Client: A tryptophan sits beside an aspartate on one helix of my target, a phosphotyrosine protein phosphatase I domain-containing protein from Rhodobacterales. My binder is an antibody Fv.

Target: MRVLFICSSNLIRSPTAERHFANHPGIETLSAGIGADALRPLTAELIDWADLILTMEEGYADHVRERFADALGDTPMASLDVPDKFRRDAPELIALLEQQCAGWISGTGQQVR

Starting binder: VH: QVQLVQSGAEVKKPGSSVKVSCKASGGIFSSDDISWVRQAPGQGLEWMGWINARKGKTNYAQKFQGRVIITADESSNTAYMELNSLKSEDTAVYYCAKQAKVLTLGPRATRTYFMDIWGQGTMVTVSS VL: DIVLTQTPLSLPVSLGDQASISCRSSQSLVDSNGVNHLHWYLQKPGQSPKLLIYKASTRGSGVPDRFSGSGSGTDFTLKISRVEAEDLGVYFCSQSYDRNSFTFGAGTKLELK

Consultant: Those are target W49 and D48. A prediction model supplies every structure and outcome here, so nothing is measured. Numbering runs sequentially along each chain; binder residues are labelled heavy or light, and the rest are the target's.

Client: How does the heavy S31K variant compare with the starting baseline?

Consultant: It is predicted to fall short. The CDR-H1 serine grazes R2 and D51. With lysine, the model cannot place the binder confidently, so contacts offer no explanation.

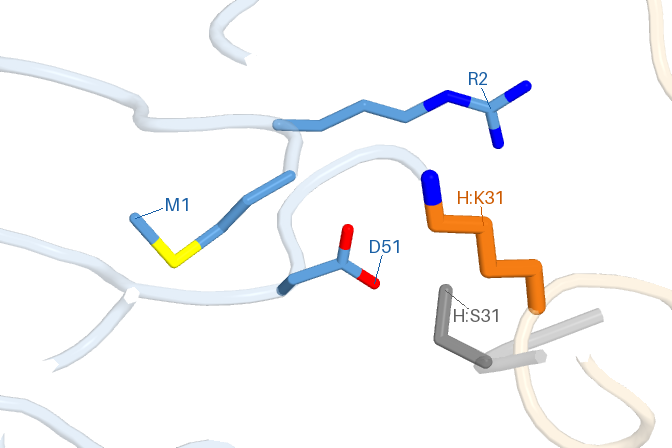
Heavy S31K near target M1, R2 and D51, with the old side chain gray, the new one orange and target residues blue. Only one of the repeated predictions is pictured each time, with dashes for its possible hydrogen bonds; a bond that most other predictions lack is treated as absent in the text.

Client: Give a verdict on heavy G56K: tighter, looser or the same?

Consultant: About the same, as modelled. This CDR-H2 position goes from brushing D74 to forming a salt bridge with it. Neighboring heavy K55 loses contacts with D48 and T75, which may cancel the gain.

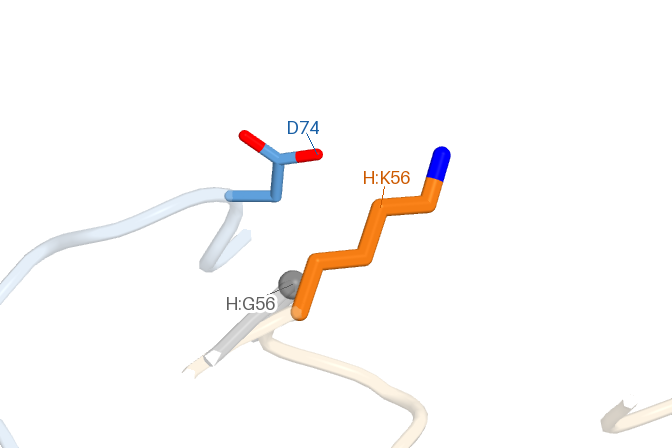
Heavy G56K beside target D74.

Client: What's the outcome of heavy R54Y, K57R and T58I together?

Consultant: A predicted improvement, and our new baseline. In CDR-H2, heavy Y54 keeps the hydrogen bond to D51's backbone and adds contact with P76. Heavy R57 preserves the D48 salt bridge, shifts its backbone hydrogen bond from A71 to D70, and rests against A71. Heavy position 58 has no steady contact either way. No single swap can take the credit.

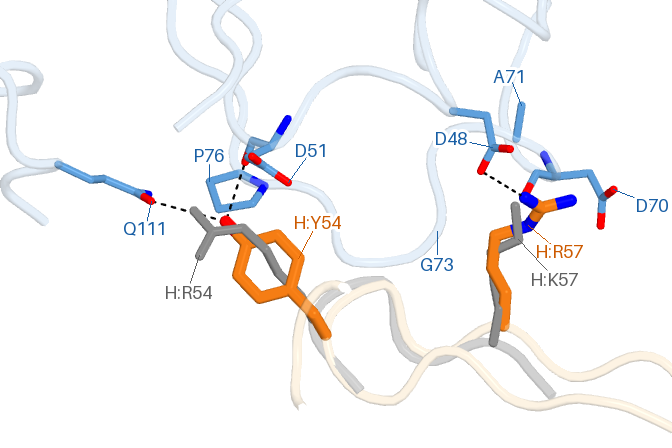
Heavy R54Y and K57R among target D48, D51, D70, A71 and P76.

Client: How does binding shift, if at all, with heavy R111M?

Consultant: Sharply upward in the prediction, so this becomes the baseline. The CDR-H3 arginine lies along E45 and D48, forming a salt bridge with the latter. Methionine gives up that bridge but also reaches W49, while heavy K101 regains close contact with D48. A flexible, nonpolar chain probably suits the tryptophan and relieves crowding of positive charges.

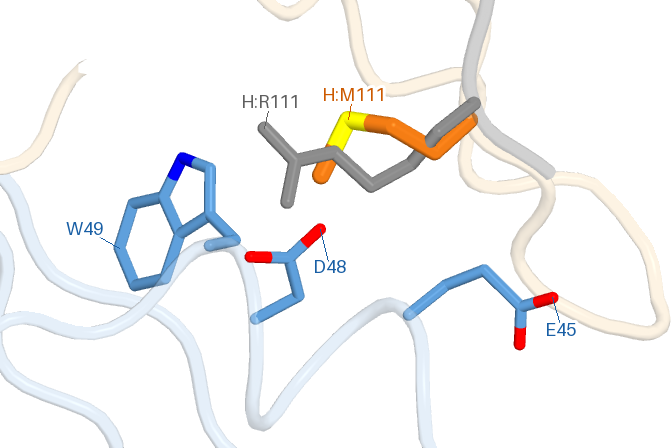
Heavy R111M against target E45, D48 and W49.

Client: Would heavy K55R be an upgrade?

Consultant: No, a predicted downgrade. The lysine hydrogen-bonds to the backbone of I47, D48 and A50, where the helix ends. Arginine keeps those bonds and adds a D48 salt bridge, but heavy K101 loses its snug fit against D48 and nears positively charged R2. The bulkier group may disturb its neighbors.

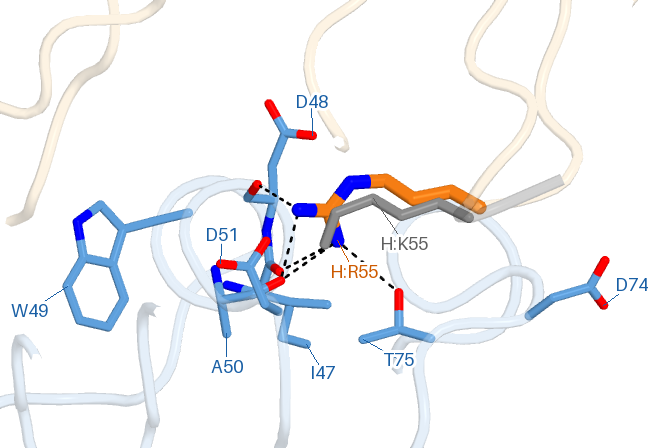
Heavy K55R with target I47, D48, A50, D74 and T75.

Client: How does heavy P107F compare with the baseline?

Consultant: The predictions match closely. Proline and phenylalanine alike only skim P41 from CDR-H3, so the larger ring finds little to hold.

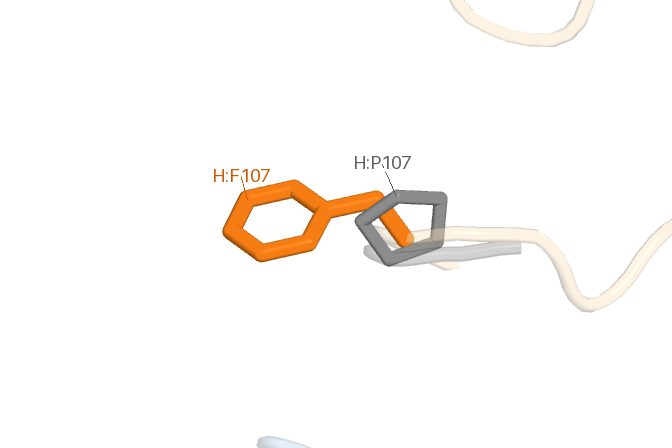
Heavy P107F, with no target residue near enough to draw.

Client: Your verdict on heavy S31K in the present baseline?

Consultant: Tighter, by prediction, and we carry it forward. Where serine grazes R2 and D51, lysine settles against D51, plausibly helped by the opposite charge. The same swap hurts the starting design, so its value apparently depends on the surrounding residues.

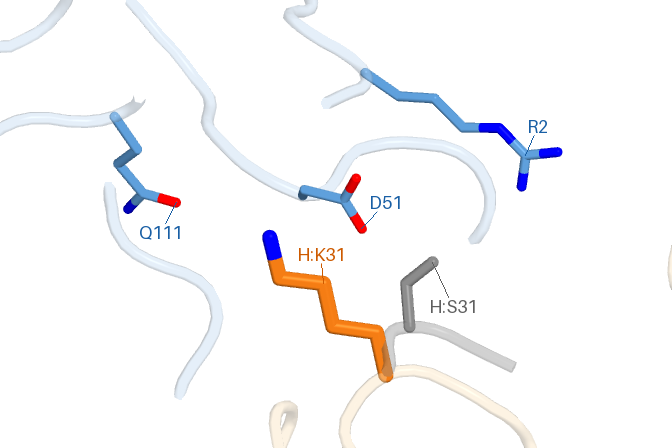
Heavy S31K near target R2, D51 and Q111.

Client: What comes of heavy Y54N?

Consultant: A reduction in predicted binding. In this baseline, tyrosine lies against D51 and P76 and hydrogen-bonds to Q111 and D51's backbone. Asparagine makes only glancing contacts, and seems too short to span that space.

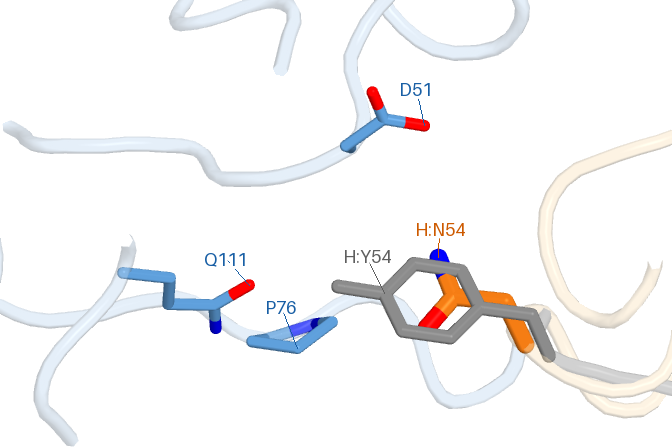
Heavy Y54N among target D51, P76 and Q111.

Client: Does binding shift with heavy R57L?

Consultant: Not appreciably, in the model. Leucine trades the D48 salt bridge and the contacts with D70 and A71 for contact with G73. Heavy D33 also ends up near like-charged D48. The contacts don't explain this tolerance, but the bridge looks dispensable.

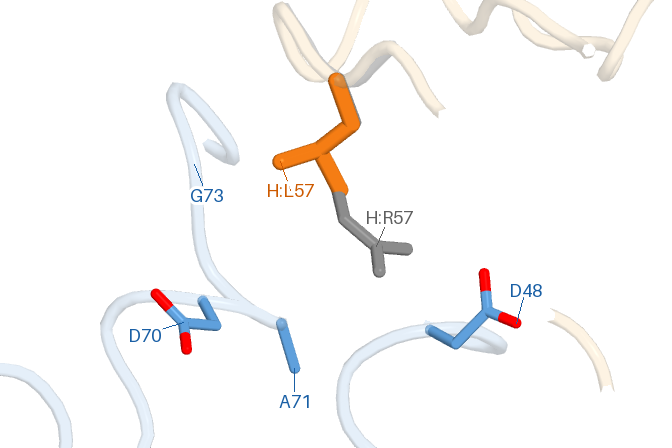
Heavy R57L with target D48, D70, A71 and G73.

Client: Suppose someone swaps in heavy L103F. An upgrade?

Consultant: No, a large predicted downgrade. This CDR-H3 leucine sits against E45 and W49; phenylalanine meets L30, L46 and W49. Meanwhile heavy K101, R108 and M111 lose close contact with D48, T43 and E45, respectively. The ring may be bulky enough to displace the loop.

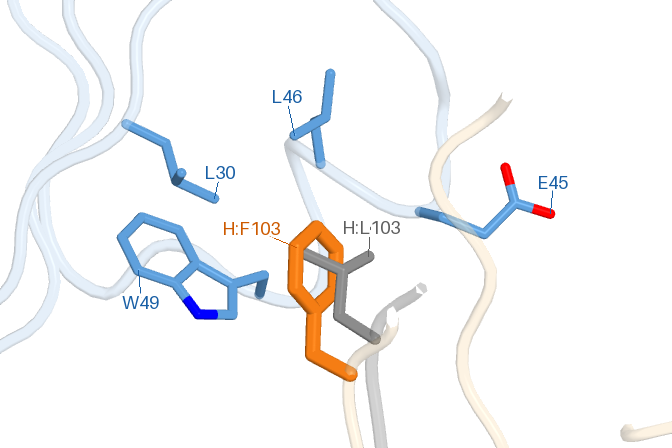
Heavy L103F among target L30, E45, L46 and W49.

Client: How does a variant with heavy Y54W, K101W and T110S compare?

Consultant: It is expected to fall far short. Heavy W54 keeps the D51 backbone bond but loses the one to Q111. In CDR-H3, heavy W101 touches R2 and W49, giving up lysine's salt bridge and backbone bond with D48. Heavy position 110 skims E45 either way. Losing the grip on D48 is a plausible cause, though no swap is isolated.

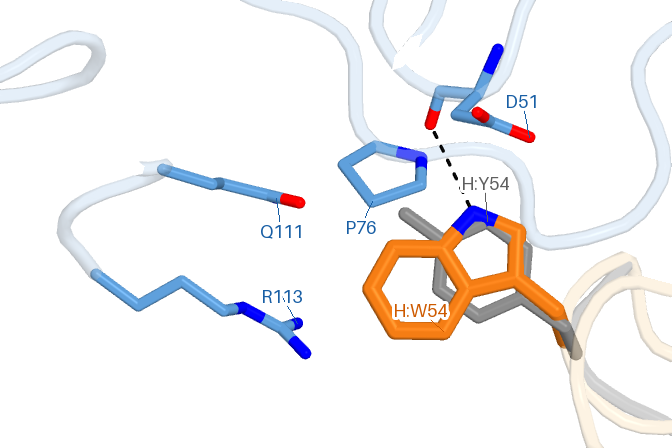
Heavy Y54W near target D51, P76, Q111 and R113.

Client: Heavy Y54L, R57K and Y113L: tighter, looser or the same?

Consultant: Looser, as computed. Heavy L54 still touches D51 and P76, without tyrosine's hydrogen bonds. Heavy K57 retains the D48 salt bridge. In CDR-H3, heavy L113 loses tyrosine's hydrogen bond to D48 and has no steady contact. The missing polar bonds could explain it, but I can't divide the blame.

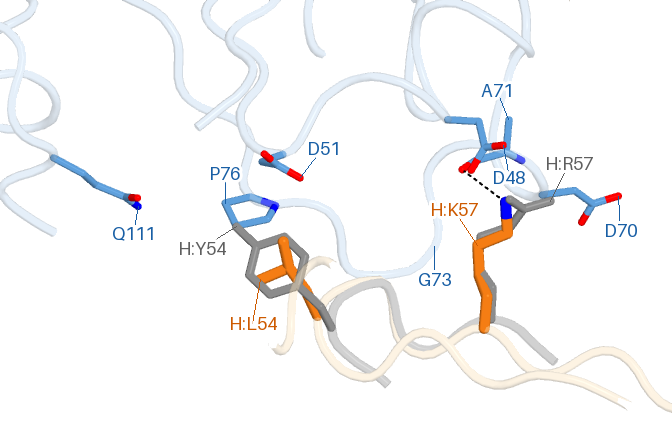
Heavy Y54L and R57K among target D48, D51, A71, P76 and Q111.

Client: What's the outcome of heavy L105N?

Consultant: A predicted reduction. The CDR-H3 leucine nestles against R40 and the strand residue L30, whereas asparagine hardly reaches either. That patch likely prefers a greasy side chain to a polar amide.

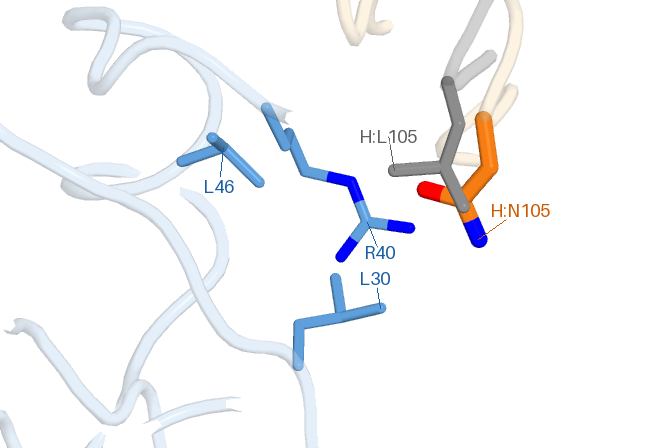
Heavy L105N beside target L30, R40 and L46.

Client: How does binding shift with heavy Y54R?

Consultant: Downward, the model says. Restoring arginine keeps only the Q111 hydrogen bond, losing D51 and P76, and heavy K55 loses contacts with D48 and T75. This isolates tyrosine's advantage over arginine in this baseline; its ring may help seat the loop.

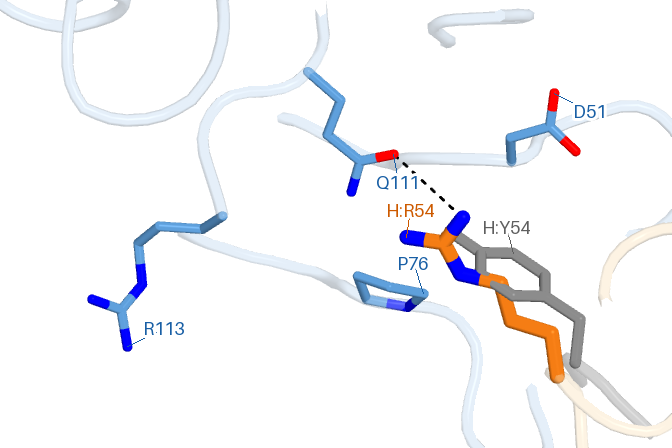
Heavy Y54R near target D51, P76, Q111 and R113.

Client: Would heavy K55T be an upgrade?

Consultant: No, a steep predicted downgrade. Only the backbone-to-backbone bond with D74 survives; the bonds to I47, D48, A50 and T75 vanish. A helix end exposes carbonyl oxygens that welcome lysine's positive tip, and threonine presumably cannot reach them.

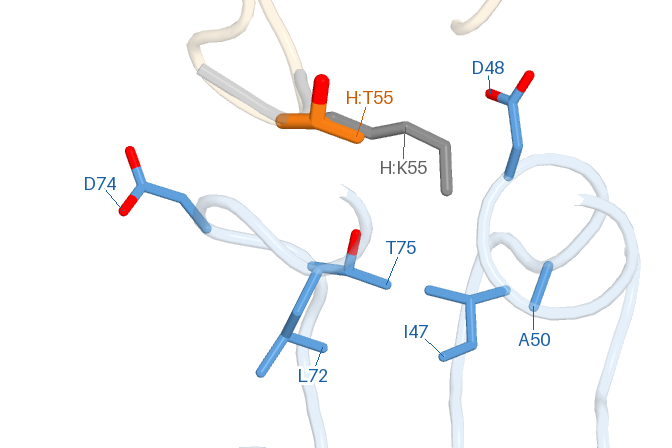
Heavy K55T with target I47, D48, A50, D74 and T75.

Client: How does heavy M111F compare with the baseline?

Consultant: It falls far short in the prediction. Phenylalanine keeps E45 and W49 but exchanges D48 for L46. Heavy L103 comes away from E45 and W49, and heavy D33 and K101 approach like charges at D48 and R2. A rigid ring seems to disrupt the arrangement that methionine accommodates.

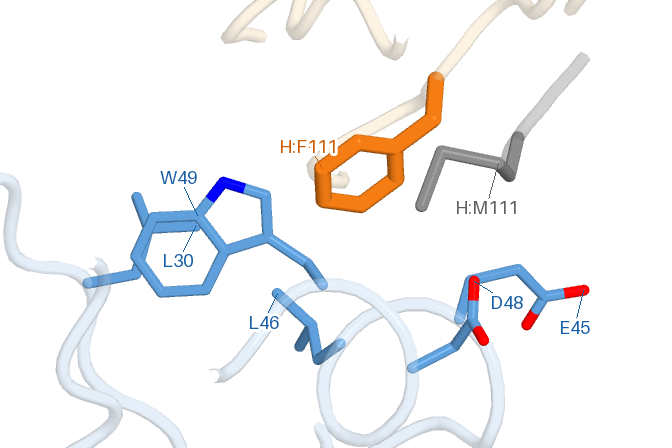
Heavy M111F among target E45, L46, D48 and W49.

Client: And the verdict on heavy L103I?

Consultant: Much the same, as modelled, so leucine stays. Isoleucine leaves E45 and touches L30, L46 and W49, just as phenylalanine does, but the neighbors keep their contacts. That suggests bulk matters more here than the exact partners.

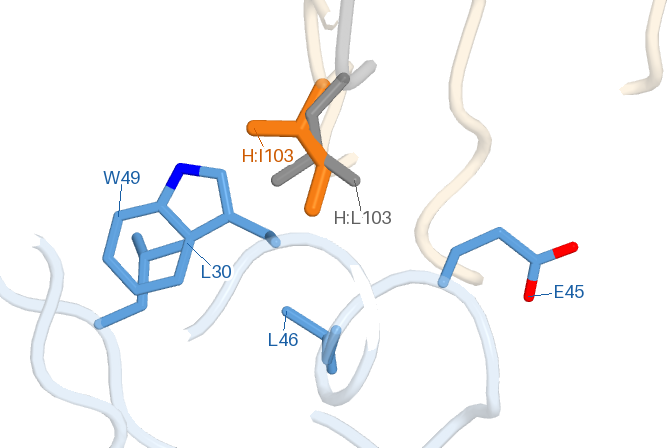
Heavy L103I among target L30, E45, L46 and W49.

Client: Which design comes out best?

Consultant: The one with heavy S31K, R54Y, K57R, T58I and R111M. It is predicted to bind far better than the start, with a confidently modelled interface.

Final binder: VH: QVQLVQSGAEVKKPGSSVKVSCKASGGIFSKDDISWVRQAPGQGLEWMGWINAYKGRINYAQKFQGRVIITADESSNTAYMELNSLKSEDTAVYYCAKQAKVLTLGPRATMTYFMDIWGQGTMVTVSS VL: DIVLTQTPLSLPVSLGDQASISCRSSQSLVDSNGVNHLHWYLQKPGQSPKLLIYKASTRGSGVPDRFSGSGSGTDFTLKISRVEAEDLGVYFCSQSYDRNSFTFGAGTKLELK

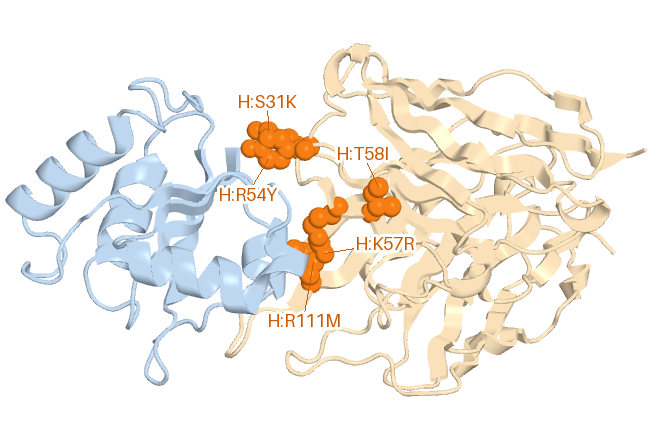
The final complex, with the target pale blue, the binder pale orange and side chains changed from the start as orange spheres.

Client: What does this target want from a binder?

Consultant: The predictions favor a heavy-chain grip on the helix bearing D48 and W49, with no steady light-chain contact. They favor lysine at heavy 55 to cap the helix end, and tyrosine at heavy 54 to span D51, P76 and Q111. Heavy K31 helps beside D51, though only in the later background. Heavy K101 and Y113 make polar bonds to D48 and look worth keeping, although they are only changed alongside other swaps.

Around W49 and L30, they favor moderate-sized nonpolar side chains: methionine at heavy 111, leucine or isoleucine at heavy 103, and leucine at heavy 105. Heavy 56, 57 and 107 tolerate the swaps tried. Avoid phenylalanine at heavy 103 or 111, short polar residues at heavy 54, 55 or 105, and assuming that another salt bridge to this acidic surface will improve predicted binding.